The target is a VOC family protein from Actinomycetes: MTNEFTLRGVMLPVEDLDTALHFYSDTLGWTLRFRDGDRYASLDAGVTTIALAAPVEQPVEGRPALPVKVRDVARAVAALSDAGVDILLAPVNGPDEVRAAVRDTAGNIISLYAPLEAAAVSGGLDV

The starting binder is a nanobody, numbered sequentially along its chain: QVQLQESGGGLVQPGGSLRLSCAASGSTSRIYAMGWYRQVPGKERELVATITSRGGTSFADSARGRFTISRGNAKNTVYLQMNNLKPEDTAVYYCWSGTDRWSGSETWGQGTQVTVSS

Predicted starting complex, target first:
């Protein structure tokens, strides 16, 4: 089976982004890649990307998540549901990506996502 | 596929200003963030400034307070306004874009030279 599920990093829930950045960037020395207002910051932590996510960006509030890129979120969720996987959040379109969330056998959160395609951006328009 | 084209580099005296532009083409609706990195020969590229699709900005410490970053009305163009330029700002400036907020989705422009010399 080719790998359709690609781990992209780790998402850590934070309450206050500035406080968290002080710890992870200033104290631990991890390099800021970019920041989206008070919602989200992306850090280079060596061999992986760490996201600091404010509550609005947390798939399950207060819980860390593993961001896993898929080609098509709806298809992935359907296949996982058919396999008996616990679907926490059904696919939903955000401004930049389609997202869903599932739970592994131990309760860990897997955030499934795909960047929006040109077809999704067009809405009722041809791409 | 996103293609990036930088412009606006050149020679400027210390204390001067330059405005860099980067135009994105291709699958630009998928761009989550754009920005600028710079590279001095023999050194690694370093972040200068970024801006996200929602307008959030970030800056390297060396750029904070002197540079600003903005997007054009169509959101396919990003501008870096560089004020009070110093010889240490001399570098090739690369436009950068990412199609999601995770690693491995980056596209780079060909670079534009900025030279600050008296």
């Amino acid at each position: 089976m080719t790998n359709e599920f690609t781990l992209r990093g780790v998402m850590l829930p934070v309450e206050d982004l500035d406080t968290a950045l002080h710890f992870y960037s200033d104290t631990l020395g991890w390099t800021l890649r970019f920041r989206d207002g008070d919602r989200y910051a992306s850090l280079d932590a060596g061999v992986t990307t760490i996201a600091l996510a404010a509550p609005v960006e947390q798939p399950v509030e207060g819980r860390p998540a593993l961001p896993v890129k898929v080609r098509d979120v709806a298809r992935a969720v359907a296949a996982l549901s058919d396999a008996g996987v616990d679907i926490l959040l059904a696919p939903v379109n955000g401004p930049d990506e389609v997202r869903a969330a599932v739970r592994d056998t131990a309760g860990n959160i897997i955030s499934l996502y795909a960047p929006l395609e040109a077809a999704a951006v067009s809405g009722g328009l041809d791409v | 596929q996103v293609q990036l084209q930088e412009s606006g580099g050149g020679l400027v005296q210390p204390g001067g200003s330059l405005r860099l532009s980067c135009a994105a083409s291709g699958s630009t609706s998928r761009i989550y963030a754009m920005g600028w990195y710079r590279q001095v020969p023999g050194k690694e590229r370093e972040l200068v400034a970024t801006i996200t699709s929602r307008g959030g900005t970030s800056f390297a410490d060396s750029a904070r307070g002197r540079f600003t970053i903005s997007r054009g009305n169509a959101k396919n163009t990003v501008y870096l306004q560089m004020n009070n330029l110093k010889p240490e700002d001399t570098a090739v400036y690369y436009c950068w874009s990412g199609t999601d907020r995770w690693s491995g989705s980056e596209t780079w422009g060909q670079g534009t030279q900025v030279t600050v010399s008296s």

The site lies mostly on the target's strands. Its Phe34, Tyr40 and Tyr113 offer aromatic surfaces, surrounded by acidic residues (Asp36, Glu57, Asp96, Glu97) and basic ones (Arg8, Arg33, Lys69). All structures and outcomes here come from computed predictions, not from measurements.

## Position 105

Does S105D reduce the binder's predicted affinity for the target? No, it stays about the same. In CDR3, Ser105 only grazes target Arg8, whereas the aspartate forms a salt bridge with it. Binder Trp102 meanwhile loses its packing against target Met11 and Thr49, which may cancel the gain. The starting design remains the current lead.

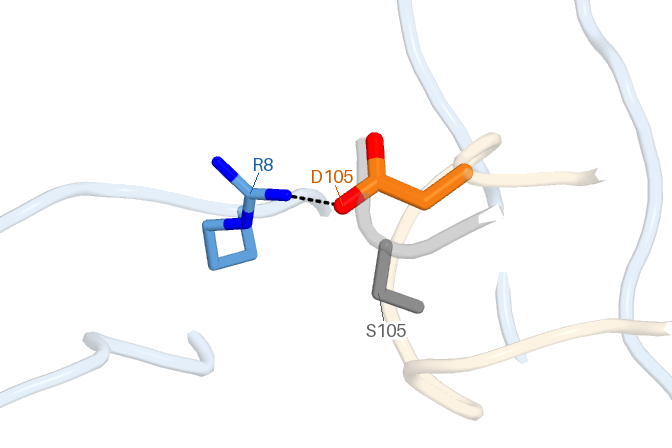
S105D beside target Arg8, with the old side chain in gray, the new one in orange and target residues in blue. These views use one predicted model apiece and draw its polar contacts as dashes; some don't hold up in repeat predictions, and the text doesn't count them.

## Positions 30, 50 and 56

What do R30L, T50E and G56E do to binding? They are predicted to impair it. Leu30 in CDR1 finds target Pro115, while in CDR2 Glu50 keeps the threonine's contact with target Phe34 and Glu56 reaches target Gly37. Neither glutamate gains a salt bridge, so taking their charges out of water may be costly. The variant is dropped.

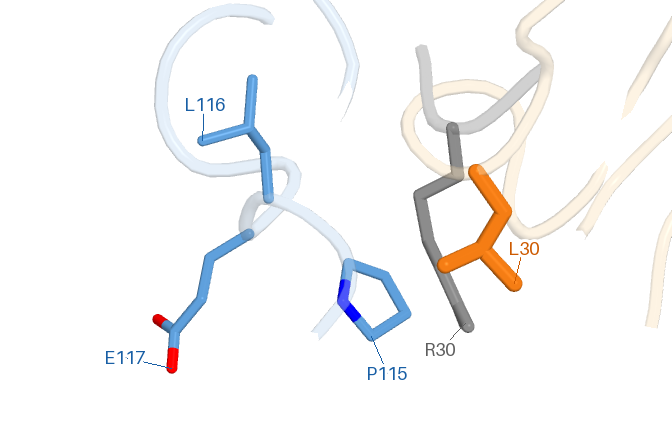
R30L with target Pro115, Leu116 and Glu117.

## Positions 52, 54 and 100

Do T52K, R54L and D100S weaken or strengthen the binder's grip? They weaken the predicted grip greatly, leaving no reliable model of the complex. In the current lead, Thr52 hydrogen-bonds to target Asp36, Arg54 pairs with that same acid, and Asp100 pairs with target Lys69. Disturbing all these polar anchors at once is a plausible cause, and the edits are discarded.

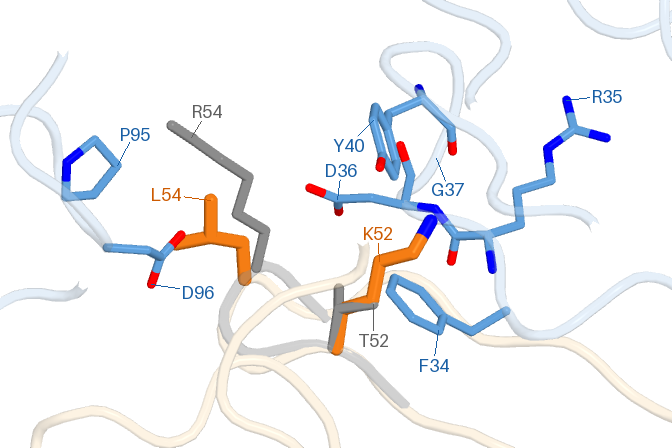
R54L and T52K laid onto the earlier design's pose, near target Phe34, Asp36 and Asp96.

## Positions 52, 53 and 98

Do T52I, S53R and G98E lower the predicted affinity? No, they raise it. Ile52 trades a hydrogen bond to target Asp36 for packing against both Phe34 and Asp36. Where Ser53 hydrogen-bonded to target Asp96, the longer arginine forms a salt bridge, bonds to the Leu116 backbone and rests on Ala118. In CDR3, Glu98 pairs with target Arg33, where glycine had no lasting contact. Both new charges thus meet their opposites. All three edits enter the current lead.

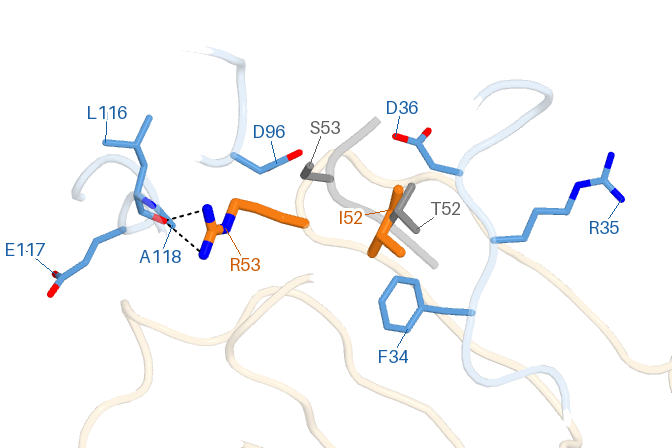
T52I and S53R with target Phe34, Asp36, Asp96, Leu116 and Ala118.

## Positions 54, 100 and 103

How do R54Y, D100I and S103K affect binding? They impair it severely in the prediction. Tyr54 cannot replace the arginine's salt bridges to target Asp36 and Asp96. Ile100 still lies against target Tyr113 and Pro115, but gives up the Lys69 salt bridge and a hydrogen bond to Tyr113. Lys103 exchanges the serine's contacts with target Arg8 and Thr49 for a backbone bond to Tyr113. The lost charge pairs probably matter, and none of these edits is kept.

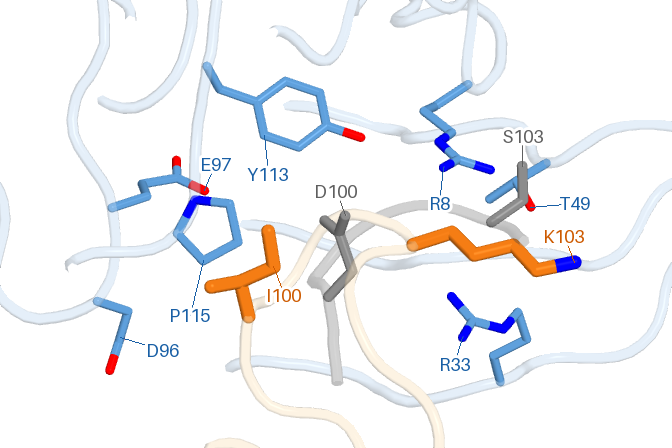
D100I and S103K with target Arg8, Thr49, Tyr113 and Pro115.

## Glutamine at 53

Does R53Q loosen or tighten the grip? It loosens it in the model. Glutamine is shorter and neutral, and merely brushes target Ala118, losing the arginine's bonds to Asp96 and Leu116. Polarity alone seems insufficient, so Arg53 stays.

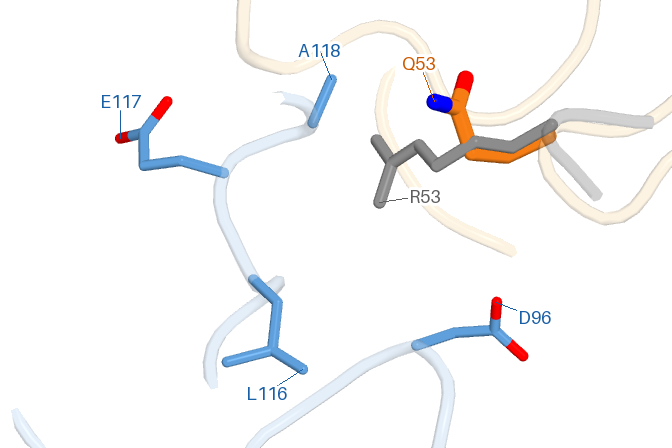
R53Q with target Asp96, Leu116 and Ala118.

## Methionine at 53

Does R53M reduce the computed affinity? Yes, it does. Methionine is long and flexible but lacks arginine's charged, hydrogen-bonding tip, and it makes no lasting contact with the target. A greasy chain apparently cannot substitute either, and the current lead stands.

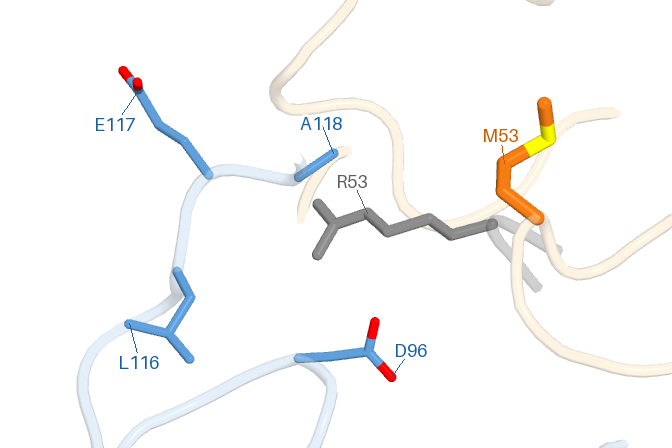
R53M with target Asp96, Leu116 and Ala118.

## Position 104

What does G104N do to binding? Predicted binding is essentially unchanged. The CDR3 glycine skims target Arg8, and asparagine adds only glancing contacts with Arg33 and Thr49. Neighboring binder residues gain some bonds and lose others, apparently to no net effect. Gly104 is retained.

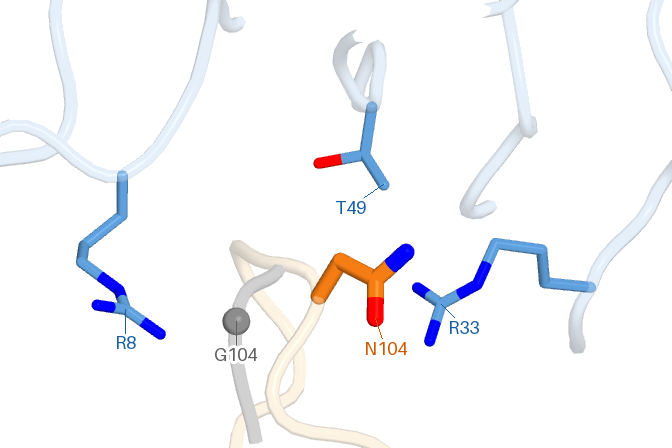
G104N with target Arg8, Arg33 and Thr49.

## Position 96

Does W96L weaken or strengthen the grip? Neither, as the modelled grip is about the same. Binder Trp96 lies against target Phe34, a contact the smaller leucine loses. That contact may be dispensable, or new ones from binder Trp102 and Ser103 to target Thr49 may compensate. The current lead keeps its tryptophan.

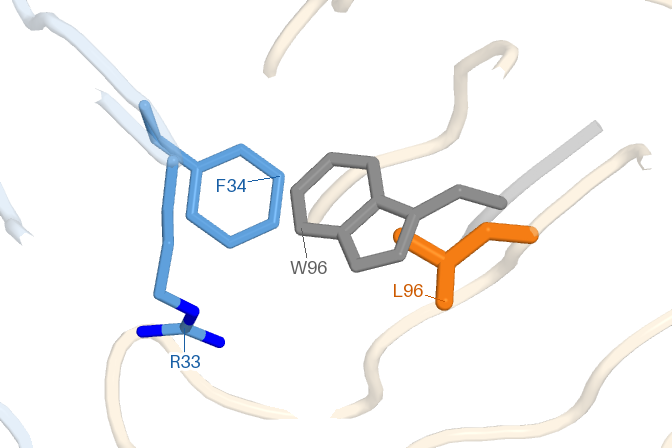
W96L with target Arg33 and Phe34.

## Positions 32, 54 and 58

Do Y32F, R54V and S58Y reduce the predicted affinity? Yes, they reduce it. Phe32 preserves the tyrosine's packing against target Phe34 and Asp96. Val54 still touches target Pro95 but forms no salt bridges, and Tyr58 swaps a hydrogen bond to the target's Arg35 backbone for packing against Leu32 and Arg35. The added packing seems not to repay the lost polar bonds, so the variant is set aside.

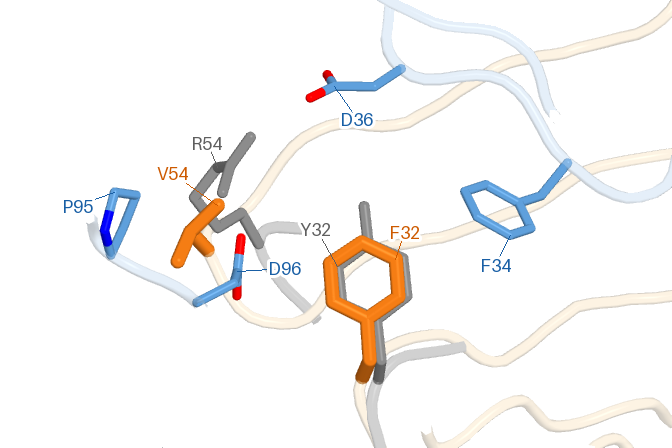
R54V and Y32F with target Phe34, Asp36, Pro95 and Asp96.

## Positions 32, 53 and 101

What happens to binding with Y32N, R53I and R101N? Predicted binding falls sharply, and the binder cannot be placed with confidence. The edits remove the ring that meets target Phe34, the arginine paired with target Asp96, and the CDR3 arginine that bridges target Glu57 and Glu97. Losing Arg53 is costly by itself, but the other edits' shares are unknown. None is carried forward.

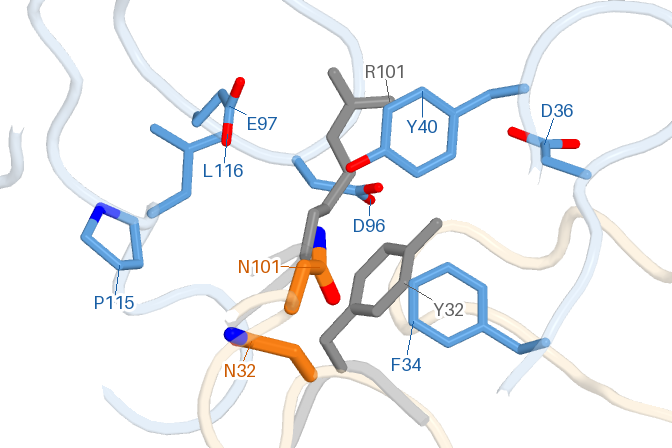
R101N and Y32N with target Phe34, Tyr40, Asp96 and Glu97.

## Position 56

Does G56Y weaken or strengthen the binder's hold? It strengthens the predicted hold. Glycine makes no lasting contact here, whereas tyrosine lays its ring against target Asp36 and Gly37. Covering that surface apparently outweighs the loss of salt bridges from binder Arg54 to target Asp96 and from binder Glu106 to target Arg33. Tyr56 joins the current lead.

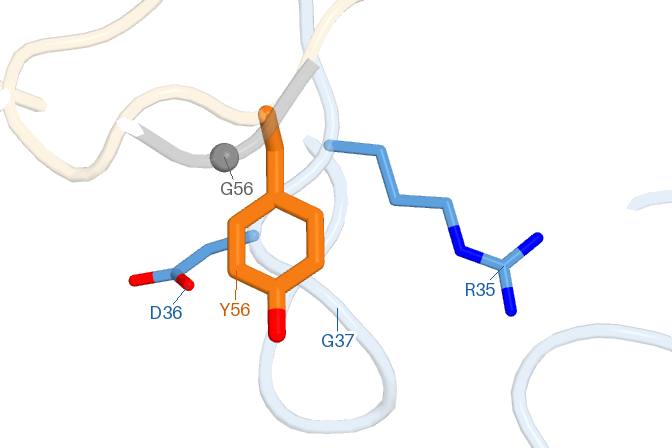
G56Y with target Arg35, Asp36 and Gly37.

## Positions 53, 56 and 99

Do R53K, Y56W and T99Y lower the modelled affinity? Yes, they lower it. Trp56 covers the same target residues as tyrosine, and Tyr99 loses the threonine's faint contact with target Pro115. Lys53 keeps the charge but hardly reaches target Asp96, and binder Ser29 lets go of target Glu117 and Ala118. Arginine's broad, forked tip may matter as well as its charge, though this variant cannot isolate that. The current lead is unchanged.

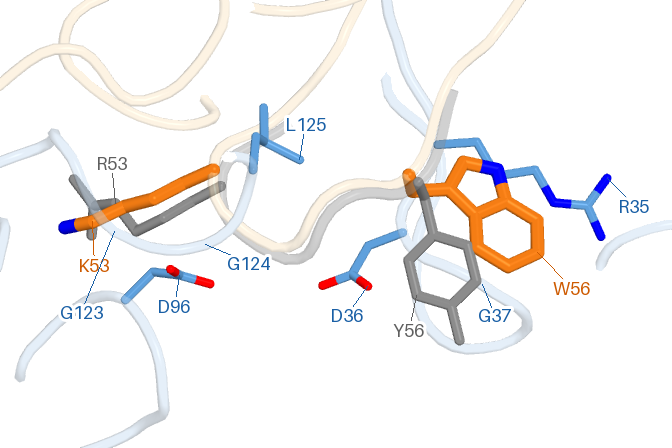
R53K and Y56W with target Asp36, Gly37, Asp96 and Leu125.

## Positions 58, 102 and 105

What do S58T, W102H and S105D do to binding? They are predicted to enhance it. Thr58 keeps the serine's bond to the target's Arg35 backbone and adds packing against Leu32. His102 covers less surface than tryptophan but still meets target Pro67 and Tyr113, and it hydrogen-bonds to Tyr40 and Glu97. Asp105 loses the serine's hydrogen bond to target Lys69. Since S105D was neutral earlier, the other two edits are likelier contributors. All three pass into the current lead.

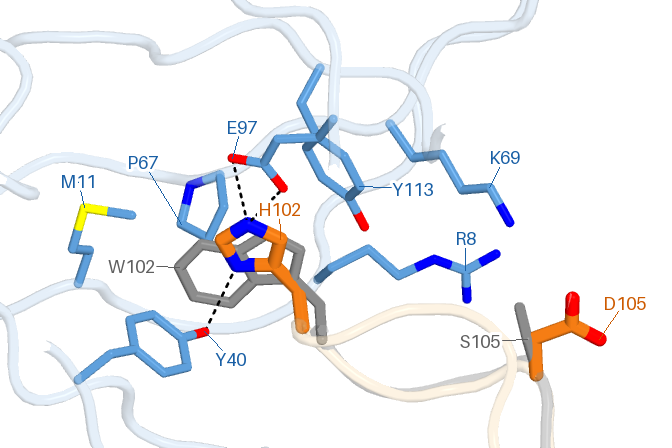
W102H and S105D with target Tyr40, Pro67, Lys69, Glu97 and Tyr113.

## Positions 55, 101 and 103

Do G55I, R101K and S103L loosen or tighten the grip? They loosen the computed grip. Ile55, like glycine, finds no steady partner. Lys101 keeps the salt bridge to target Glu57 but loses the one to Glu97, along with packing against Phe34. Leu103 adds contacts with target Arg8, which seem not to make up the difference. The variant is dropped.

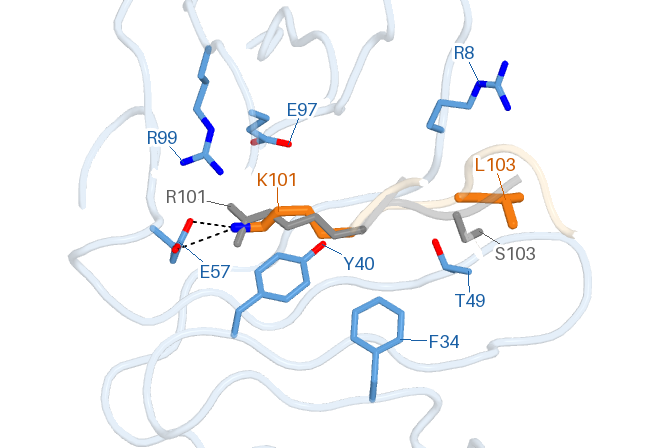
R101K and S103L with target Arg8, Phe34, Glu57 and Glu97.

## What the target favors

The best design carries T52I, S53R, G56Y, S58T, G98E, W102H and S105D, and is predicted to bind far better than the start: QVQLQESGGGLVQPGGSLRLSCAASGSTSRIYAMGWYRQVPGKERELVATIIRRGYTTFADSARGRFTISRGNAKNTVYLQMNNLKPEDTAVYYCWSETDRHSGDETWGQGTQVTVSS

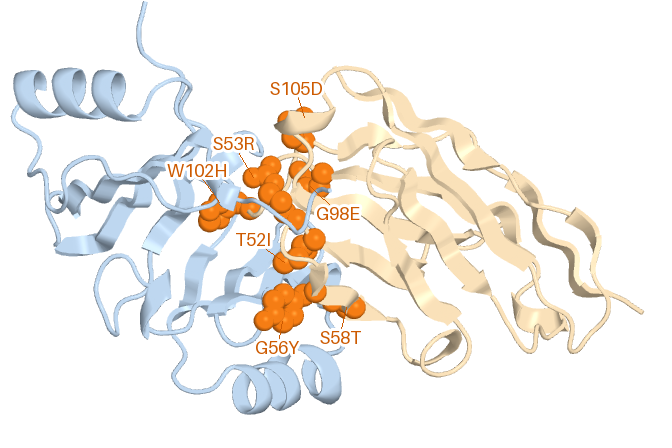
The final complex, with the target in pale blue, the binder in pale orange and side chains that differ from the start as orange spheres.

The predictions favor packing around target Phe34, supplied by binder Tyr32 and Ile52, within a ring of matched charges. The clearest single-edit evidence supports arginine at binder position 53, facing target Asp96, and tyrosine at 56, over target Asp36 and Gly37.

Combined edits suggest keeping binder Arg54 for target Asp36, Arg101 for Glu57 and Glu97, Glu98 for Arg33, and Asp100 for Lys69. They also favor side chains that both pack and hydrogen-bond, such as binder Thr58 and His102. Binder positions 96, 104 and 105 tolerate the substitutions tried.

The predictions argue against trading the paired charges for neutral side chains, adding acids that lack a partner, or assuming that lysine can stand in for arginine.